The site on this phosphohydrolase posed a problem of mixed chemistry: a small hydrophobic patch of leucine, valine and alanine lay among aspartates and glutamates. A binder had to cover the greasy part without stranding the carboxylates, which are costly to take out of water unless they find new partners.

The target sequence: MNNLKRTDELVERARSLAAIAHASQTDKAGLPYLGHVARVAERVTAAGHCCEAIAAAWLHDVLEDQPEHADAVLLFPAAVVEAVDLLTRKEHVSTDSYYAGIRCNRIALAVKAADIADNSSAERLALLSSEDRNRLLTKYSKAKIALGLA

The starting design, a 93-residue minibinder: GGGSGELNKKMTKDERKANYKEAKKAAKKLKKQAEGLGLSDDDLKAYYELVDDWLDKVKDTLDNPPTKRANILLHFDFRRAILKFLRAAFARQ

This is the structural model for those sequences.
């Protein structure tokens, strides 16, 4: 068994769990949420990041949106679990601490950058009202600064 | 990401009481099982402290209602901490 086969299996496992977890979830435009997750994973892949980062991209909203699947996330390598945990908003963690944690973790940062890029793409923004679009663009501009991406 | 509206709701008093009752049962079971794992005395003591710290956090939810999401993540953090602890302890042996 070589490293390429093992890495393909890791990403496949992550994709399979994400598909199960998000099966009934829709985005703000009413489209299947898994589409967003897949595009984030594609961006991380295209940027040349490691397979653990690609797996984290597939899983990045499972703890936040579908936490009943949390035990399945624990079956992944520690680096994947740490990144997914950092990417999960928690009520006791300030926004500044959230971004600081992501900024200091290369996998979480790669995934968050891809997440912001998908959420702020022209295609995605065209599906929203002008008010929602402007609010999200302001939010993501501030997020990029906090993450050291702008 | 976005969350379900149900997950953002605060736990009811009955839910928090049941949550703490189950956590107390789990803590007792975990401590008893740990006595059979062959841990050093120092590691066993550290394991008990990890379990007690978690149980104290669950007890705090009785007076400080978390959202349903936050409670699930509290238990996730504990299970992750236990796995990390045991892996490190066995690597030292």
């Amino acid at each position: 068994m070589n490293n390429l086969k093992r890495t393909d299996e890791l990403v496949e496992r992550a994709r399979s769990l994400a598909a199960i977890a998000h099966a009934s979830q829709t985005d703000k435009a009413g489209l299947p949420y898994l589409g967003h997750v897949a595009r984030v994973a594609e961006r991380v892949t295209a940027a040349g990041h490691c397979c653990e980062a690609i797996a984290a991209a597939w899983l990045h909203d499972v703890l936040e949106d579908q936490p009943e699947h949390a035990d399945a996330v624990l079956l992944f390598p520690a680096a994947v679990v740490e990144a997914v945990d950092l990417l999960t908003r928690k009520e006791h963690v300030s926004t500044d601490s959230y971004y600081a944690g992501i900024r200091c973790n290369r996998i979480a940062l790669a995934v968050k950058a891809a997440d912001i890029a998908d959420n702020s793409s022209a295609e995605r923004l065209a599906l929203l009202s002008s008010e929602d679009r402007n609010r999200l663009l302001t939010k993501y501009s501030k997020a990029k600064i906090a993450l050291g991406l702008a | 990401g976005g969350g379900s509206g149900e997950l953002n709701k605060k736990m009811t008093k009955d839910e928090r009481k049941a949550n703490y009752k189950e956590a107390k049962k789990a803590a007792k079971k975990l401590k008893k099982q740990a006595e059979g794992l062959g841990l050093s005395d120092d590691d066993l003591k550290a394991y008990y402290e990890l379990v007690d710290d978690w149980l104290d956090k669950v007890k705090d939810t009785l007076d400080n209602p978390p959202t349903k999401r936050a409670n699930i993540l509290l238990h996730f953090d504990f299970r992750r901490a236990i796995l990390k602890f045991l892996r490190a302890a066995f690597a030292r042996q």

All structures and binding effects described here were computed, and none has been checked by experiment.

The binder began with two points of attachment. Its N-terminal glycines made backbone hydrogen bonds to target Tyr33, Asp61 and Asp65, while its third helix set Phe76 into the hydrophobic patch, with arginines reaching to the rim. Each mutant carried one or more swaps in the binder and was compared with the best design so far, the reference.

Arg69Phe with Leu73Pro gave a large predicted loss. Arg69, on the third helix, had hydrogen-bonded to the backbone of target Glu64, while Leu73 only grazed the surface. The mutant could not be placed with confidence. Phenylalanine cannot supply that bond and proline tends to break helices, so either could have been responsible.

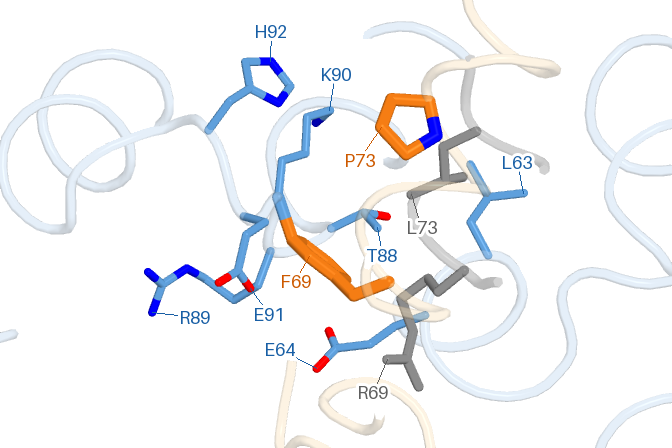
Arg69Phe and Leu73Pro near target Leu63, Glu64 and Thr88 to His92, with old side chains gray, new ones orange and target residues blue. Only one of the repeated predictions is pictured each time, with dashes for its possible hydrogen bonds; some don't hold up in repeat predictions, and the text doesn't count them.

Pairing Arg69His with Phe76Met also produced a large predicted loss, with no reliable binding mode. Phe76 had rested on target Leu63, Ala70 and Leu74. Methionine is hydrophobic but lacks the broad, rigid ring, and histidine probably fell short of arginine's reach.

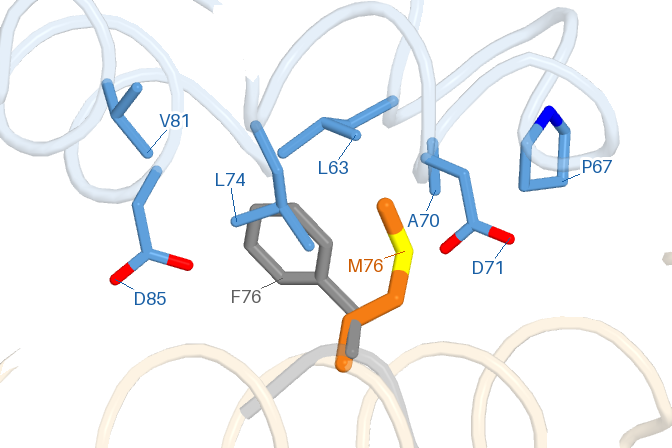
Phe76Met laid onto the earlier pose, among target Leu63, Ala70, Leu74 and Val81.

Gly2Gln and Ile72Tyr together brought a large predicted gain. Gln2 kept glycine's backbone hydrogen bond to target Asp65 and added packing against target Asp27 and Tyr33. On the third helix, Tyr72 covered target Pro67, as isoleucine had, and extended to Glu68. Aromatic rings sit well against proline, although the gain could not be divided between the swaps. This mutant became the reference.

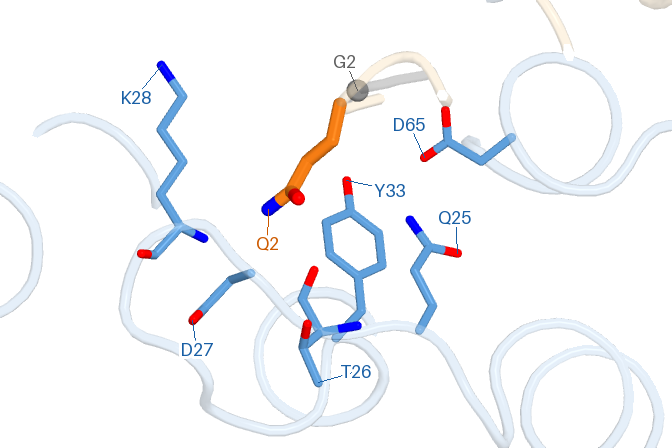
Gly2Gln beside target Asp27, Tyr33 and Asp65.

A large predicted loss followed from Leu7Met, Phe76Leu and Asp77Pro. Leu7, in the N-terminal loop, had lain against target Asp65 and Pro67, and Asp77 had paired with target Lys90 while sitting uncomfortably near Asp85. No dependable pose emerged. A smaller side chain on the patch and a proline next to it in the helix were both plausible causes.

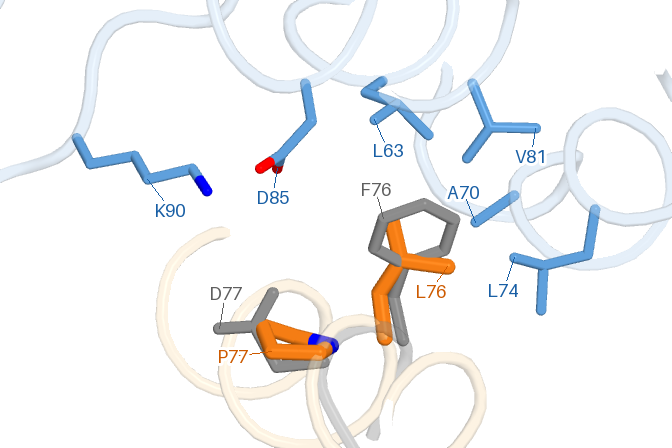
Phe76Leu and Asp77Pro laid onto the earlier pose, near target Leu63, Leu74, Asp85 and Lys90.

The combination of Gly1Ala, Gln2Arg and Asp77Glu registered a predicted loss. Ala1 gave up the backbone hydrogen bonds to target Tyr33 and Asp61, and Arg2 lost both glutamine's packing and the bond to target Asp65. Glu77 stayed near the like charge of target Asp85 but no longer paired with Lys90. Binder Leu73 settled onto target Thr88, which evidently did not compensate. Adding a positive charge beside the acidic loop was not enough.

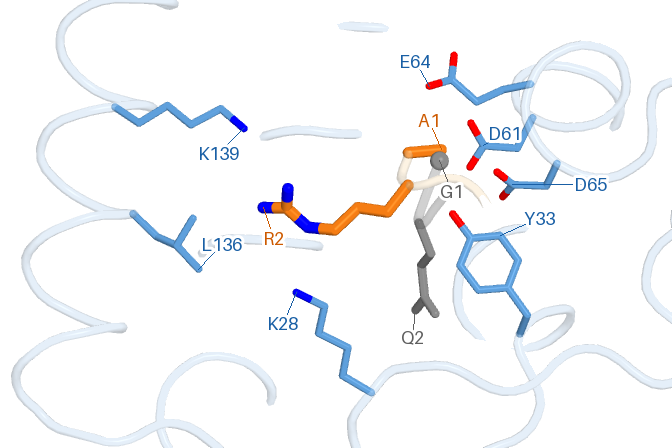
Gly1Ala and Gln2Arg near target Tyr33, Asp61, Glu64 and Asp65.

With Tyr72Val and Arg80Leu, the predicted loss was large. Val72 still touched target Pro67 but no longer reached Glu68. Arg80, on the third helix, had lain along target Leu74, Val81 and Glu82 and formed a salt bridge with Asp85; leucine kept only packing on Val81 and Asp85. Binder Leu73 and Phe76 picked up contacts, but the shorter side chains apparently left the rim less well covered.

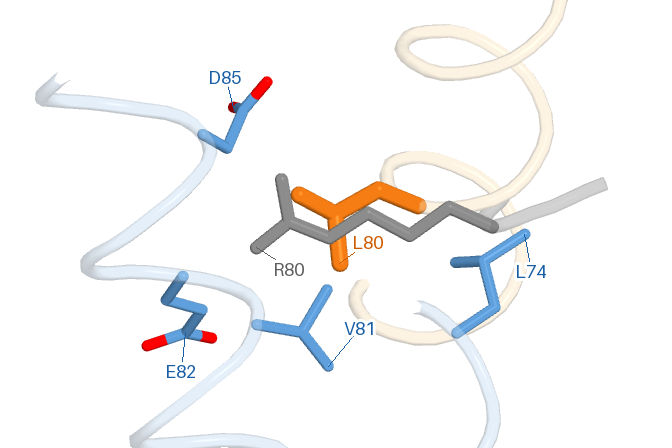
Arg80Leu beside target Leu74, Val81, Glu82 and Asp85.

Gly1Arg, Leu7Glu and Tyr72Phe amounted to a large predicted loss, and the complex could not be modeled convincingly. Arginine may have crowded the terminus against target Tyr33 and Asp61, while glutamate put a negative charge where Leu7 had met target Asp65. Whether the Tyr72 hydroxyl mattered could not be separated from these changes.

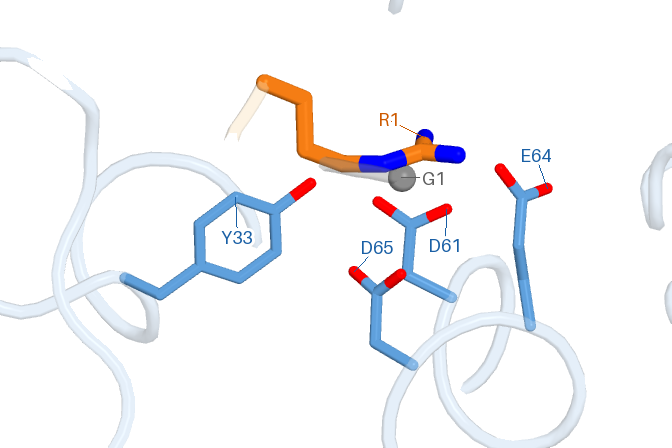
Gly1Arg laid onto the earlier pose, by target Tyr33, Asp61, Glu64 and Asp65.

Combining Gln2Gly with Tyr72Met led to a large predicted loss. Gly2 retained the backbone bond to target Asp65 but shed the packing on Asp27 and Tyr33. Met72 touched target Pro67 and Glu68 just as tyrosine had, so any penalty there would have lain in the quality of the fit. Both positions had changed together again, leaving their shares unresolved.

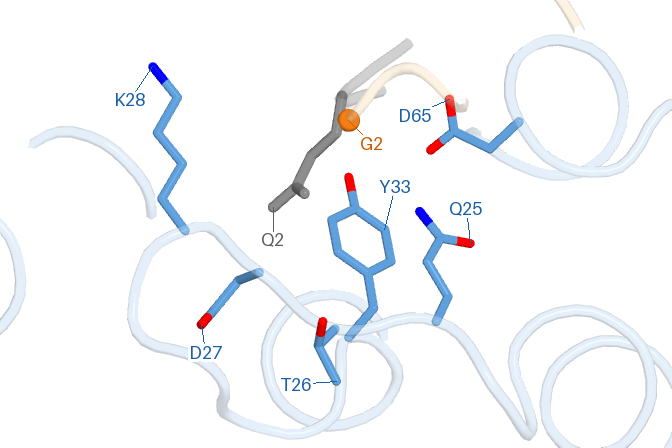
Gln2Gly near target Asp27, Tyr33 and Asp65.

Arg69Lys, Arg80Tyr and Arg87Tyr left predicted binding essentially unchanged. Lys69 traded the hydrogen bond to the backbone of target Glu64 for a salt bridge with its side chain. Tyr80 lost the salt bridge to target Asp85 but packed on Leu74, Val81 and Asp85 and hydrogen-bonded to Glu82. Position 87, farther along the helix, went from brushing target Ala78 to no lasting contact. A large side chain with a polar tip seemed acceptable at 80, and the reference stayed as it was.

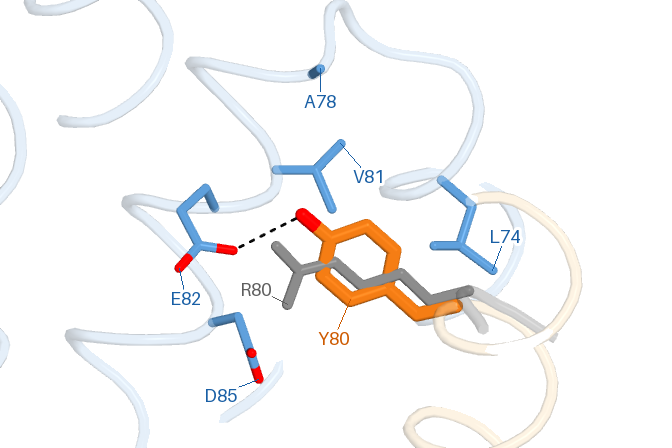
Arg80Tyr among target Leu74, Val81, Glu82 and Asp85.

Leu73Ile, Phe76Glu and Arg79Phe incurred a large predicted loss, with no credible pose. Leu73 had been marginal, but the other swaps inverted the local chemistry: a carboxylate replaced the ring on the hydrophobic patch, and a ring replaced the arginine that had paired with target Asp71.

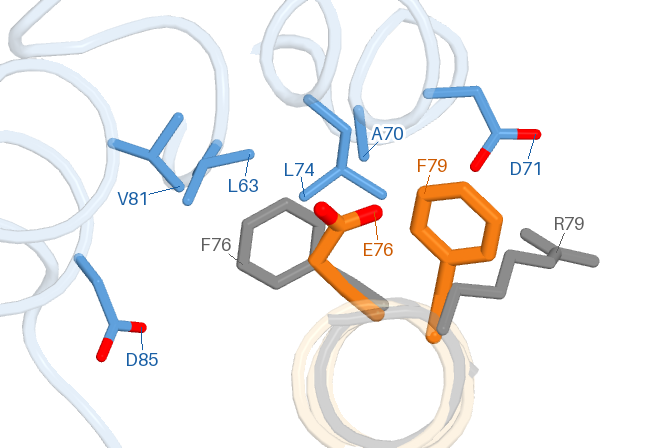
Phe76Glu and Arg79Phe laid onto the earlier pose, near target Leu63, Ala70, Asp71 and Leu74.

For Arg69Leu with Arg80Met, the result was a large predicted loss and an uncertain placement. Neither side chain could replace the hydrogen bond to target Glu64 or the salt bridge to target Asp85. Given that lysine and tyrosine had been tolerated at these positions, the missing polar tips were a likely cause.

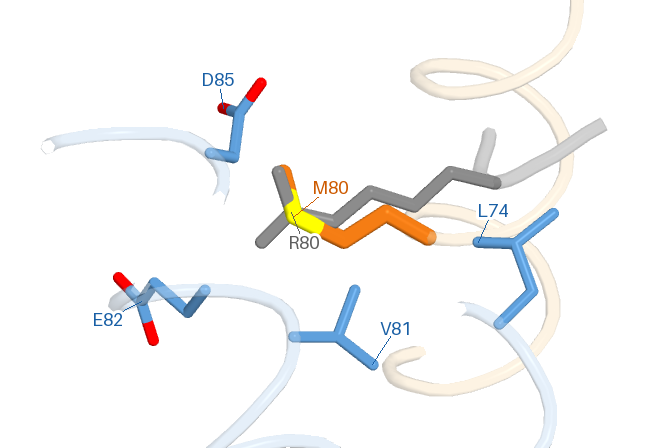
Arg80Met near target Leu74, Val81, Glu82 and Asp85.

Arg79Lys, on its own, yielded a predicted gain. Lysine preserved the salt bridge and packing with target Asp71 and also lay against target Leu74, which the reference's arginine had not. Its slimmer chain may have suited the boundary between charge and hydrophobic patch. The swap was carried into the new reference.

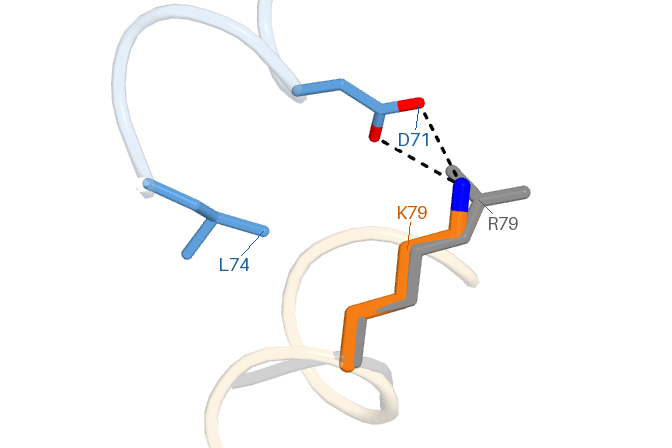
Arg79Lys beside target Asp71 and Leu74.

Gly3Ala, Lys29Glu and Ala81Lys delivered a predicted gain. Ala3 made a backbone hydrogen bond to target Asp65 that Gly3 had made in the starting design but no longer held, perhaps because alanine restricted the loop. Glu29, on the first helix, and Lys81, on the third, had no steady target contact, nor had their predecessors. Elsewhere, binder Arg69 gained a salt bridge to target Glu64 and a bond to the backbone of target Arg89, and Phe76 reached target Val73, while binder Gln2, Leu7 and Arg80 each shed some packing. No single swap could be credited, and all three entered the reference.

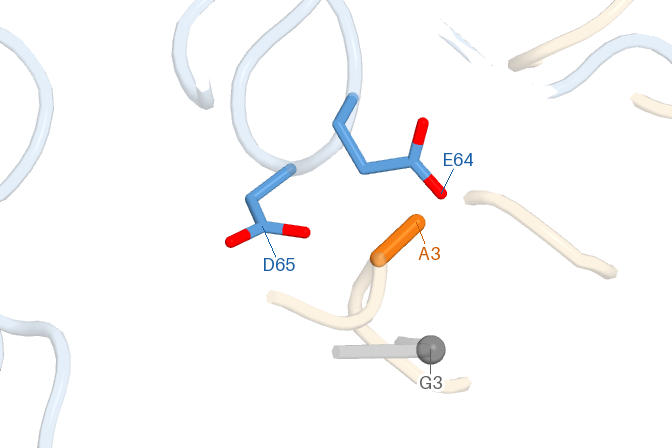
Gly3Ala next to target Glu64 and Asp65.

Introducing Gly1Leu and Leu73Glu caused a large predicted loss. Leu1 merely skimmed target Tyr33, with glycine's hydrogen bonds gone, and binder Gln2 let go of target Asp65. Glu73 left target Thr88 for Lys90 without forming a salt bridge, and binder Arg69 lost its newly acquired interactions. Both points of attachment appeared to have loosened.

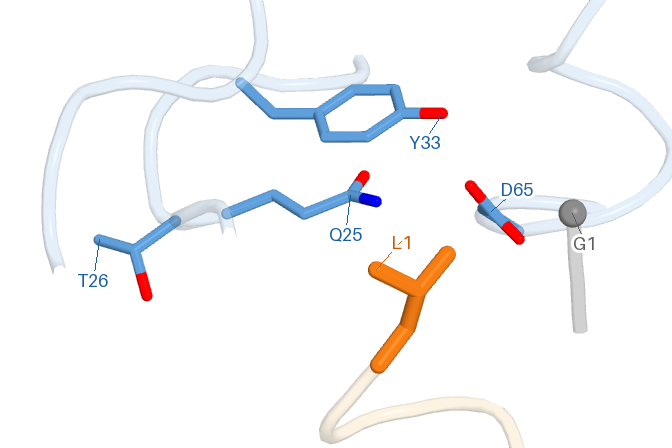
Gly1Leu near target Gln25, Tyr33 and Asp65, with the old binder laid onto the new pose.

Gly1His, Ala3Asn and Lys79Ala came out as a large predicted loss. His1 still hydrogen-bonded to target Tyr33 and Asp61 and added packing on Asp61 and Glu64. However, Asn3 lost the bond to target Asp65, and Ala79 gave up the salt bridge to target Asp71 and most contact with Leu74. Binder Arg69 and Phe76 also lost contacts, so the outcome could not be pinned on the histidine.

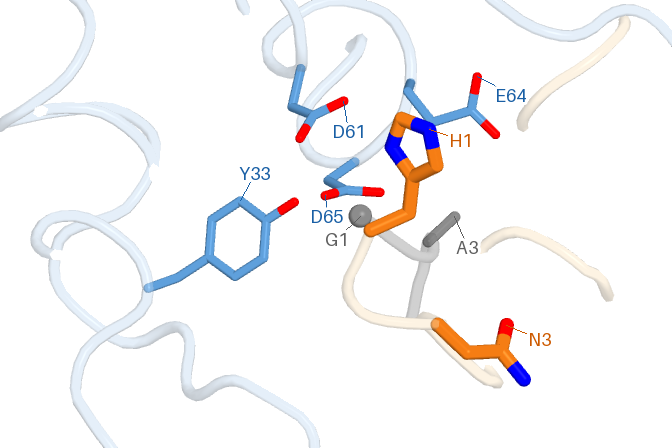
Gly1His and Ala3Asn near target Tyr33, Asp61, Glu64 and Asp65.

The best design overall carried Gly2Gln, Gly3Ala, Lys29Glu, Ile72Tyr, Arg79Lys and Ala81Lys. It showed a large predicted gain over the start, with a confidently modeled interface.

Its sequence: GQASGELNKKMTKDERKANYKEAKKAAKELKKQAEGLGLSDDDLKAYYELVDDWLDKVKDTLDNPPTKRANYLLHFDFKRKILKFLRAAFARQ

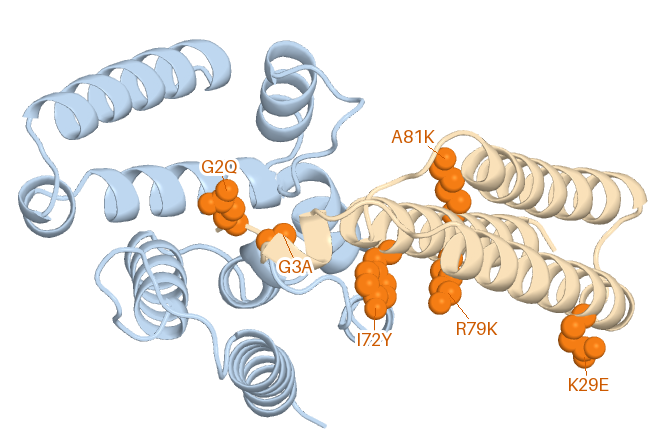
The final complex, with the target pale blue, the binder pale orange and side chains that differ from the start as orange spheres.

For this target, the predictions favored a hydrophobic center with polar partners around it. The center was binder Phe76 on target Leu63, Ala70, Val73, Leu74 and Val81, supported by binder Leu73 and Leu83, with Tyr72 and Leu7 over target Pro67. At the rim, they favored arginine or lysine at binder position 69 for target Glu64, lysine at 79 for target Asp71, and arginine or tyrosine at 80 near target Asp85. At the N-terminus, Gly1, Gln2 and Ala3 offered their backbone to target Tyr33, Asp61 and Asp65. The changes to avoid, all inferred from combined swaps, were prolines in the third helix, replacements for Gly1 or Phe76, acids at 7 or 73, and purely hydrophobic side chains at 69, 79 or 80.